The target is a DUF6980 domain-containing protein from Alphaproteobacteria, and the sequence shown may be one domain of it. The site combines a helical surface bearing both hydrophobic and charged side chains with neighbouring strands and loops. The binder is a nanobody, numbered sequentially along its chain rather than by an antibody convention. All structures and outcomes here are computed, with a predicted interface standing in for an assay.

Target: MNEKREFCLSERCHLTRSNSGAGHDTRFDEYFIPMDAHGVVRQQLFFCLWCGAKLPVSHRDEWFDKLEAMGIDPMHQDVPEEFKTDVWRTKKS

Starting nanobody: QVQLQESGGGLVQAGGSLRLSCAASGSISSFFIMGWYRQAPGKQREFVAISTLTKTRYAGSVKGRFTISRDNAKNTVYLQMNSLEPEDTAVYYCNVLGYDTVYWGQGTQVTVSA

Computed backbone of the complex, before any changes:
Amino acid sequence: MNEKREFCLSERCHLTRSNSGAGHDTRFDEYFIPMDAHGVVRQQLFFCLWCGAKLPVSHRDEWFDKLEAMGIDPMHQDVPEEFKTDVWRTKKS
Amino acid sequence: QVQLQESGGGLVQAGGSLRLSCAASGSISSFFIMGWYRQAPGKQREFVAISTLTKTRYAGSVKGRFTISRDNAKNTVYLQMNSLEPEDTAVYYCNVLGYDTVYWGQGTQVTVSA
Repeated sequence: MNEKREFCLSERCHLTRSNSGAGHDTRFDEYFIPMDAHGVVRQQLFFCLWCGAKLPVSHRDEWFDKLEAMGIDPMHQDVPEEFKTDVWRTKKS
Repeated sequence: QVQLQESGGGLVQAGGSLRLSCAASGSISSFFIMGWYRQAPGKQREFVAISTLTKTRYAGSVKGRFTISRDNAKNTVYLQMNSLEPEDTAVYYCNVLGYDTVYWGQGTQVTVSA
């Protein structure tokens, strides 16, 4: 769900457009520039390249904390499927 | 591929200190979850410390003696190891959470002599 965005509202901002060159990691709501062909190496964006708006705070801490509360060490173990997308943090049906 | 470069290992006498460094190569400066694990001979690899975006955590056996810190501008994580004991002897590995998998360094040997 990418409606109701409260940032990058300028008409010339391309951050969320499919051809912007920026990627979006939906697990953490992070925006990045891919630095290799497979998107394995990336540079996280903290501000929009077009309008300068501050981008949302990453959900990495919450992601890690929730998995840890479930007894899962994501640095050693595979994670449940909902934690591979935004499902773990959006919960809406 | 992601390359992690550990440094700072070596031989030190008990009670001494070492500082380990782990830098991610290239353009991956935005990795925010980085950690340290260690493996002593004949033992399973074990958690030592982790730095997420805003938090740090430690294994009970090193809490109060080891300190993880970050230089966000360099995407580098450090492990300051104080009051070292022979039981801390191990190969120390750093790792990072990438978006598709966890990447591991090659390890650096820390040897604590009595």

At the start, binder I33, I50 and L97 meet a hydrophobic patch formed by target W63, F64 and M75. CDR2 faces the acidic target residues D61, D65 and E68, CDR3 reaches target R27 and R42, and the framework rests against target H76. Each design is built on and compared with the reference, the best sequence up to that point.

## Design 1: Y99W

Y99W, in CDR3, is predicted to bind better. The tyrosine packs against target G39 and R42, whereas tryptophan lies across V41, R42 and Q44. The backbone keeps its hydrogen bond to target R27 and adds one to R42, while binder G98 gains one to target R60. The larger ring plausibly covers more of the nonpolar parts of these side chains. This design becomes the reference.

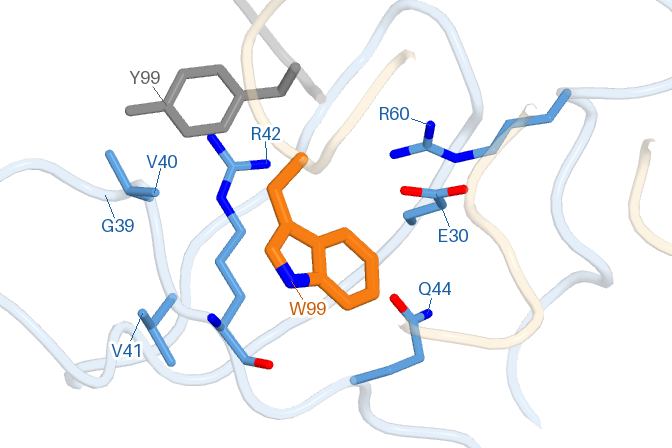
Y99W beside target V41, R42 and Q44, with the old side chain gray, the new one orange and target residues blue. Here and below, any dashes link polar atoms that lie close in one sampled model; the text goes by what most predictions agree on, which may be fewer bonds.

## Design 2: L53V/T54N/L97G

With L53V/T54N/L97G, predicted affinity decreases sharply. In the reference, CDR2 residues L53 and T54 hydrogen-bond to target D61, and L97 in CDR3 sits against target W63 and M75. Glycine removes that hydrophobic side chain and may loosen the loop, but the variant has no reliable pose and the substitutions cannot be judged separately.

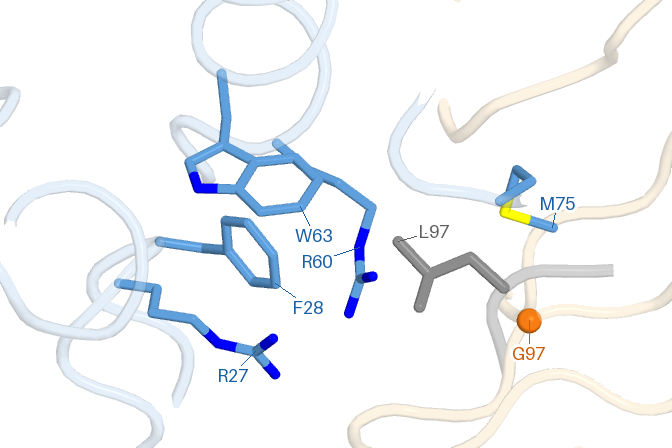
L97G near target R60, W63 and M75.

## Design 3: Y103P

Y103P is expected to hurt badly. This CDR3 tyrosine only grazes target V40, so lost contact hardly explains why the complex can no longer be modelled with confidence. Proline lacks an amide hydrogen and restricts the backbone, and it may distort the base of the loop.

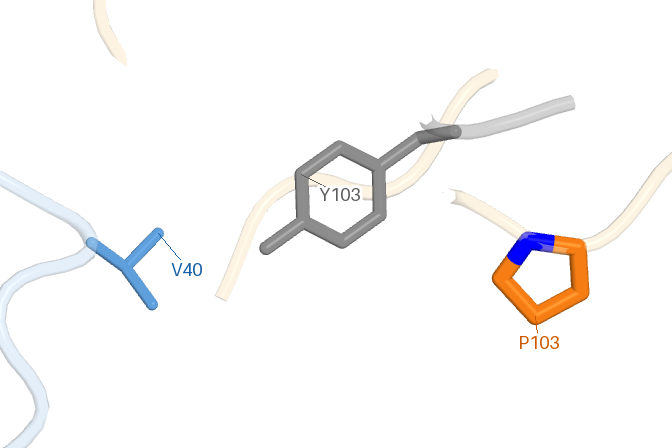
Y103P near target V40, with the variant laid onto the earlier pose.

## Design 4: T54H

T54H is predicted to be tolerated, with essentially no change. Histidine preserves the backbone hydrogen bond from CDR2 to target D61 but trades threonine's side-chain bond for packing. Elsewhere, binder R57 gains contact with target F64, and binder W99 loses its backbone bond to target R42. These exchanges appear to cancel, and the reference keeps threonine.

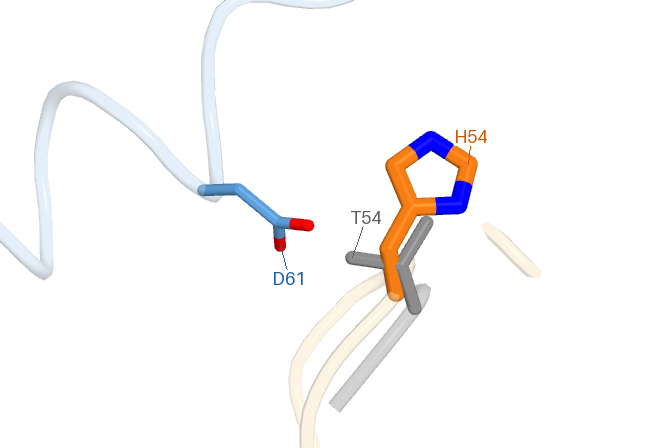
T54H beside target D61.

## Design 5: F31I/K55R/G98A

Together, F31I/K55R/G98A are predicted to stabilize the complex. In CDR1, residue 31 leaves target Q44, F46 and S58 to pack against R60. In CDR2, lysine pairs with target D65, while arginine, with its broad guanidinium group, bridges both D65 and E68. A98 retains the backbone bond to target R60 and may stiffen CDR3.

Nearby, binder D100 gains a salt bridge to target R42 as W99 loses its backbone bond there. No substitution can take the credit alone, and all three pass into the new reference.

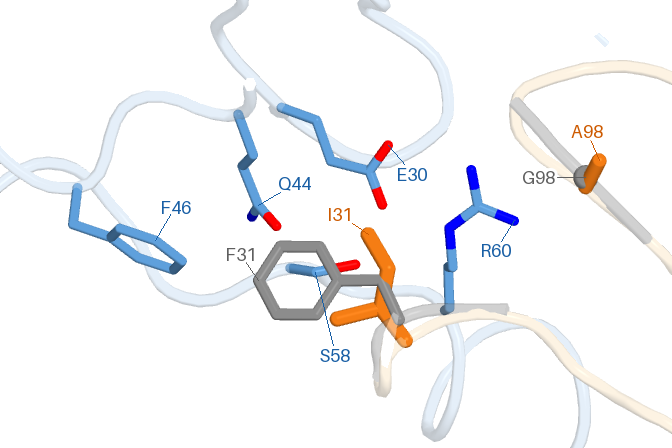
F31I and G98A near target Q44, F46, S58 and R60.

## Design 6: L97W

L97W is predicted to be highly damaging and yields no dependable pose. Leucine nestles against target W63 and M75. Tryptophan is also hydrophobic, but its rigid double ring is probably too large for that space.

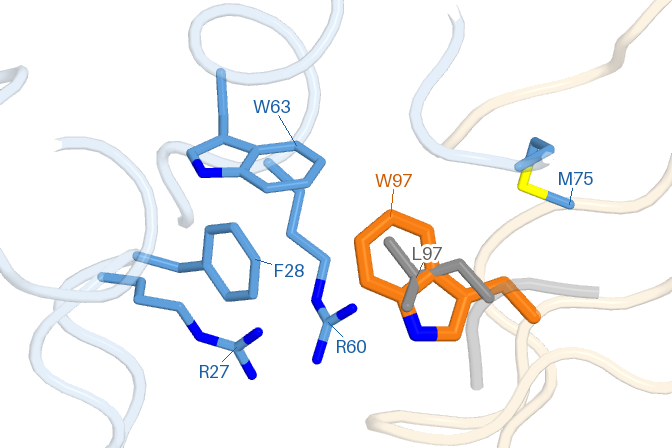
L97W near target R60, W63 and M75.

## Design 7: D100T

Predicted affinity falls steeply with D100T. The CDR3 aspartate forms a salt bridge with target R42, whereas neutral threonine only brushes R27. Losses also occur farther away, including the bridge from binder R55 to target E68, and new backbone bonds to target R27 and R60 do not compensate. A negative charge seems to suit this arginine-rich part of the site.

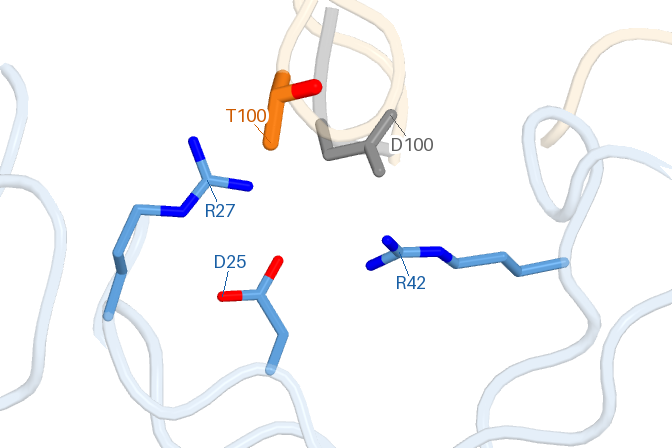
D100T near target D25, R27 and R42.

## Design 8: W99D

W99D is predicted to bind far worse. Aspartate makes a salt bridge with target R42 and touches V40, but gives up tryptophan's packing on R42 and Q44 and the backbone bond to R60. Binder I31 takes up contacts with those target residues, while binder R55 loses target E68. The new charge pair appears a poor exchange for a broad aromatic face.

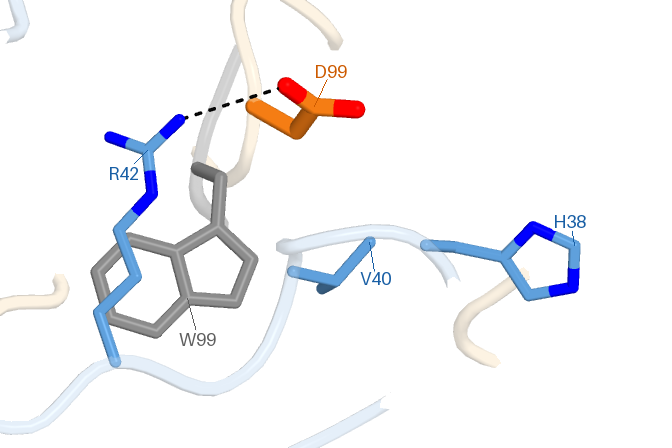
W99D near target V40 and R42, with the old binder laid onto the new pose.

## Design 9: I33V

I33V is predicted to destabilize the complex severely, leaving no credible pose. This CDR1 isoleucine packs against target F64 and M75. Valine is just one carbon smaller, which suggests that the patch needs to be filled closely.

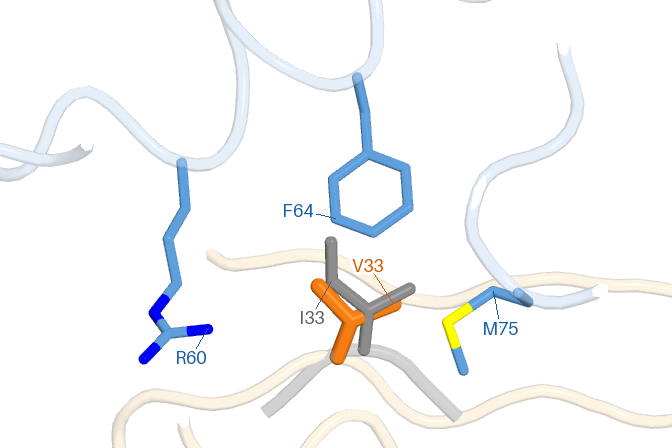
I33V near target R60, F64 and M75.

## Design 10: G35N/N95F/W99H

The combination G35N/N95F/W99H is expected to hurt greatly, and its placement is uncertain. In the reference, binder G35 just reaches target M75, while binder N95 packs against that methionine and hydrogen-bonds to its backbone. Larger residues could crowd it, and phenylalanine cannot supply the bond. Histidine also shrinks the ring facing target R42 and Q44, so any of the changes could be responsible.

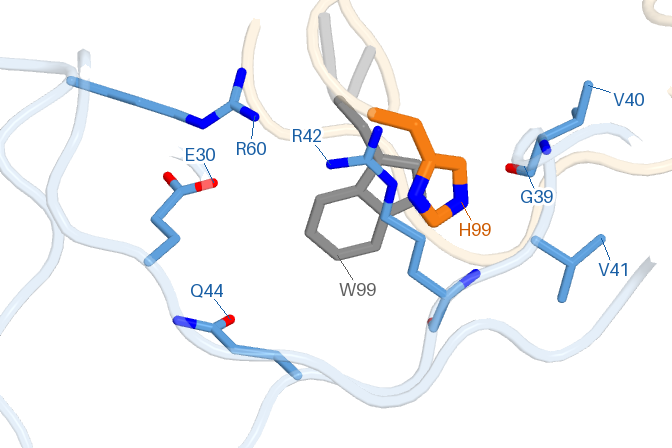
W99H near target V41, R42 and Q44, with the variant laid onto the earlier pose.

## Design 11: W99Q

For W99Q, predicted affinity decreases markedly. Glutamine hydrogen-bonds to target R42 and packs against it, but contact with Q44 disappears and the backbone bond moves from R60 to R27. The nanobody shifts, and binder R55 parts from target E68. Even a neutral polar side chain seems unable to replace the ring.

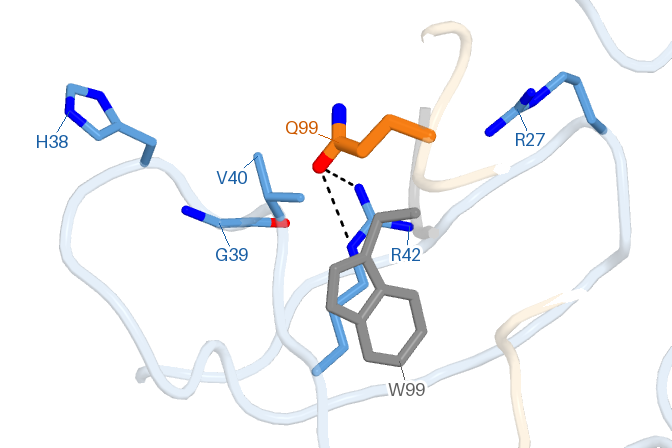
W99Q near target R27 and R42, with the old binder laid onto the new pose.

## Design 12: W99E

W99E is predicted to be very damaging. Glutamate both packs against target R42 and forms a salt bridge with it, yet abandons Q44 and R60. The pose moves, costing the bond from binder N95 to target M75 and the bridge from binder R55 to target E68. As with aspartate and glutamine, a polar link to the arginine does not appear to make up for lost aromatic surface.

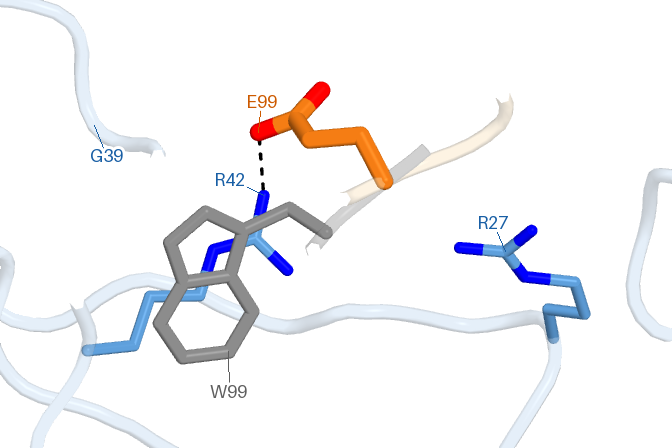
W99E near target R27, G39 and R42, with the old binder laid onto the new pose.

## Design 13: D100Q

The D100Q variant is predicted to bind much worse. Glutamine forfeits the salt bridge to target R42 and makes only glancing contact with R27. Binder A98 and W99 lose their backbone bonds to target R60, and binder R55 loses target E68. The aspartate may therefore help position CDR3 as well as supply charge.

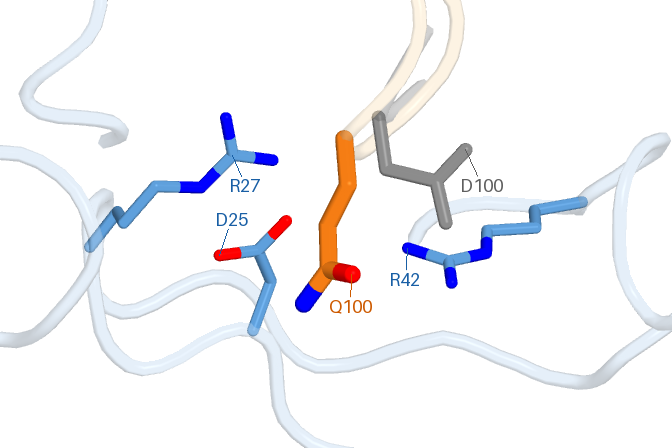
D100Q near target D25, R27 and R42.

## Design 14: M34L/T54Q/L97P

M34L/T54Q/L97P is predicted to destabilize the complex greatly. Binder M34 scarcely meets target M75 in the reference, while T54 hydrogen-bonds to target D61 and L97 packs against target W63 and M75. Proline could both reduce that packing and bend CDR3, but with several changes and no trustworthy pose, the cause stays open.

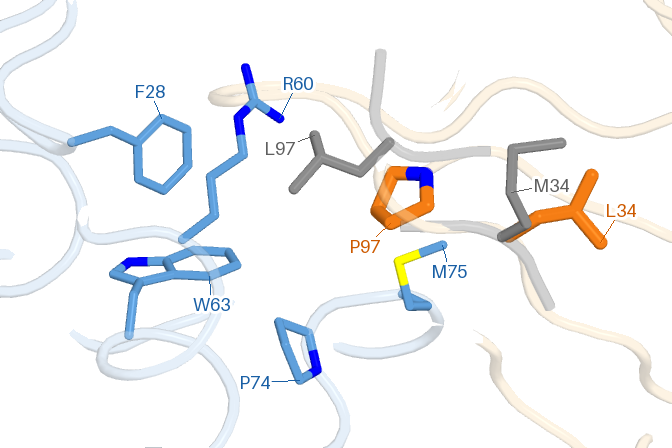
L97P and M34L near target W63, P74 and M75, with the variant laid onto the earlier pose.

## Design 15: L97K/D100E/V102W

A large drop in predicted affinity follows L97K/D100E/V102W, all in CDR3. Lysine puts a charge where leucine meets target W63 and M75, and tryptophan adds bulk where valine touches M75. Glutamate keeps the charge that pairs with target R42 but on a longer side chain. No convincing pose emerges, and the individual effects are unresolved.

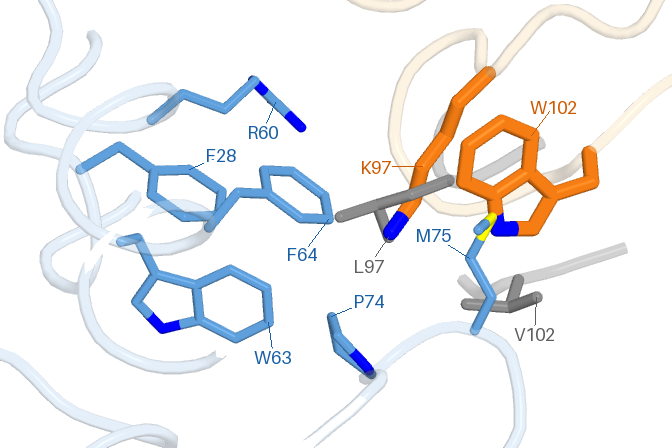
L97K and V102W near target W63, F64 and M75.

## Design 16: S29K/I31F/D100N

S29K/I31F/D100N is expected to hurt considerably. In CDR1, residue 29 stays peripheral, skimming target V41 and R42 instead of Q44, and the restored F31 packs against target Q44 rather than R60. Asparagine at binder position 100 loses the salt bridge to target R42, and binder R55 again loses target E68. This resembles the other neutral replacements of D100, though the CDR1 changes may contribute.

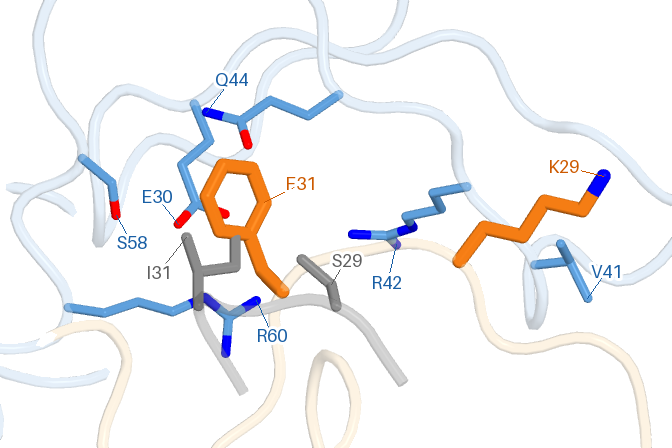
I31F and S29K near target R42, Q44 and R60.

## Design 17: T54H

On the present reference, T54H is predicted to be advantageous. Histidine again keeps the backbone bond to target D61 and packs against it, without threonine's side-chain bond. This time binder I33 gains contact with target R60, and binder W99 gains packing on target V41 and a backbone bond to R42. Binder D100 loses its salt bridge to R42, so that pairing is not indispensable.

The local contacts do not explain the contrast with design 4. The benefit appears to depend on the substitutions introduced in design 5. This design becomes the reference.

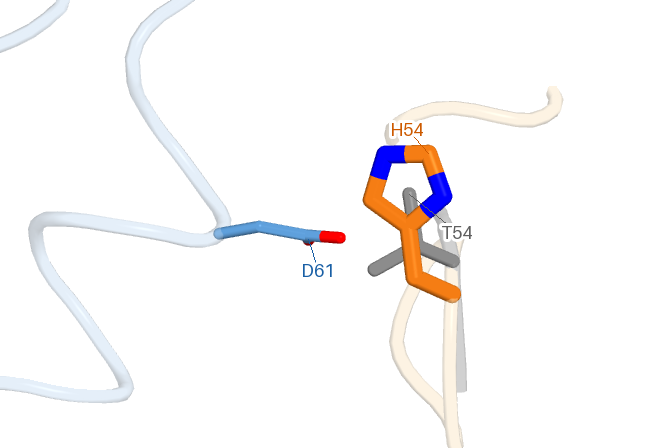
T54H next to target D61.

## Design 18: I50N

I50N leaves predicted affinity about the same. This CDR2 isoleucine packs against target F64 and M75. Asparagine keeps F64, loses M75 and adds a hydrogen bond to target E68. Binder R55 gains contact with target F64, while binder L53 and H54 lose their backbone bonds to target D61. The position seems to border the hydrophobic patch, where polar contact can offset lost packing. The reference retains isoleucine.

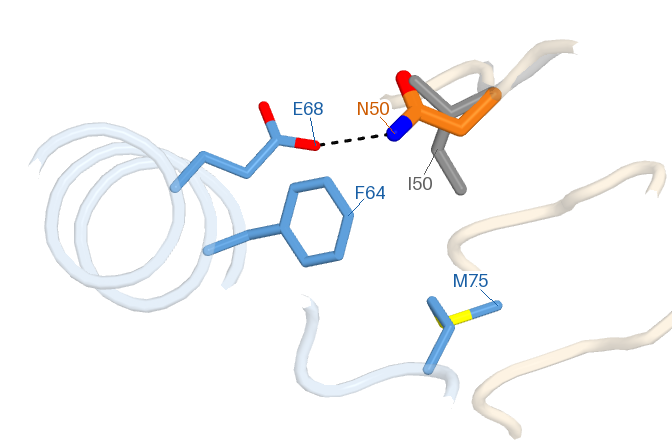
I50N near target F64, E68 and M75.

## The resulting nanobody

The best overall is design 17, which carries F31I/T54H/K55R/G98A/Y99W. It is predicted to bind far better than the starting nanobody, although its modelled interface is only moderately confident.

Final nanobody: QVQLQESGGGLVQAGGSLRLSCAASGSISSIFIMGWYRQAPGKQREFVAISTLHRTRYAGSVKGRFTISRDNAKNTVYLQMNSLEPEDTAVYYCNVLAWDTVYWGQGTQVTVSA

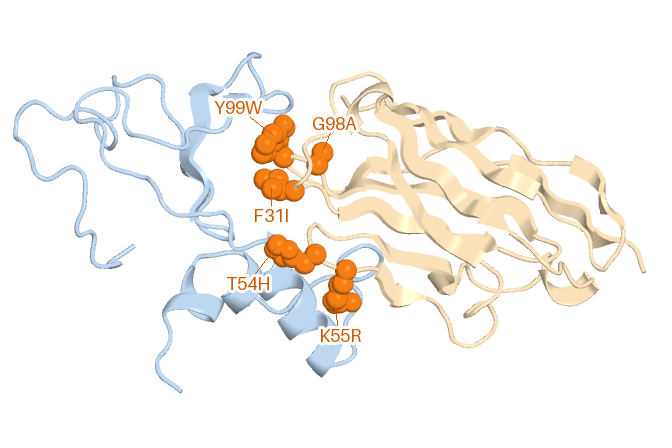
The whole final complex, with the target pale blue, the binder pale orange and side chains that differ from the start as orange spheres.

## What this target wants

The predictions favor closely fitted aliphatic side chains against target W63, F64 and M75, especially isoleucine at binder position 33 and leucine at 97. Binder N95, V102 and the framework residues Y37, R45 and W104 complete the contact around target M75 and H76, while binder position 50 accepts isoleucine or asparagine.

Against target V41, R42 and Q44, they favor a large aromatic at binder position 99, with tryptophan ahead of tyrosine. Aspartate is preferred at 100, even though in the final model it contacts target R27 and V40 instead of pairing with R42. Along the acidic helix, the favored arrangement has binder R55 and R57 facing target D65 and E68, and binder H54 against target D61. The support for I31, R55 and A98 applies to them as a set, and H54 is expected to help only in their company.

The changes the predictions disfavor are shrinking binder I33, enlarging L97, exchanging W99 for an acid or amide, neutralizing D100 and placing proline at 103.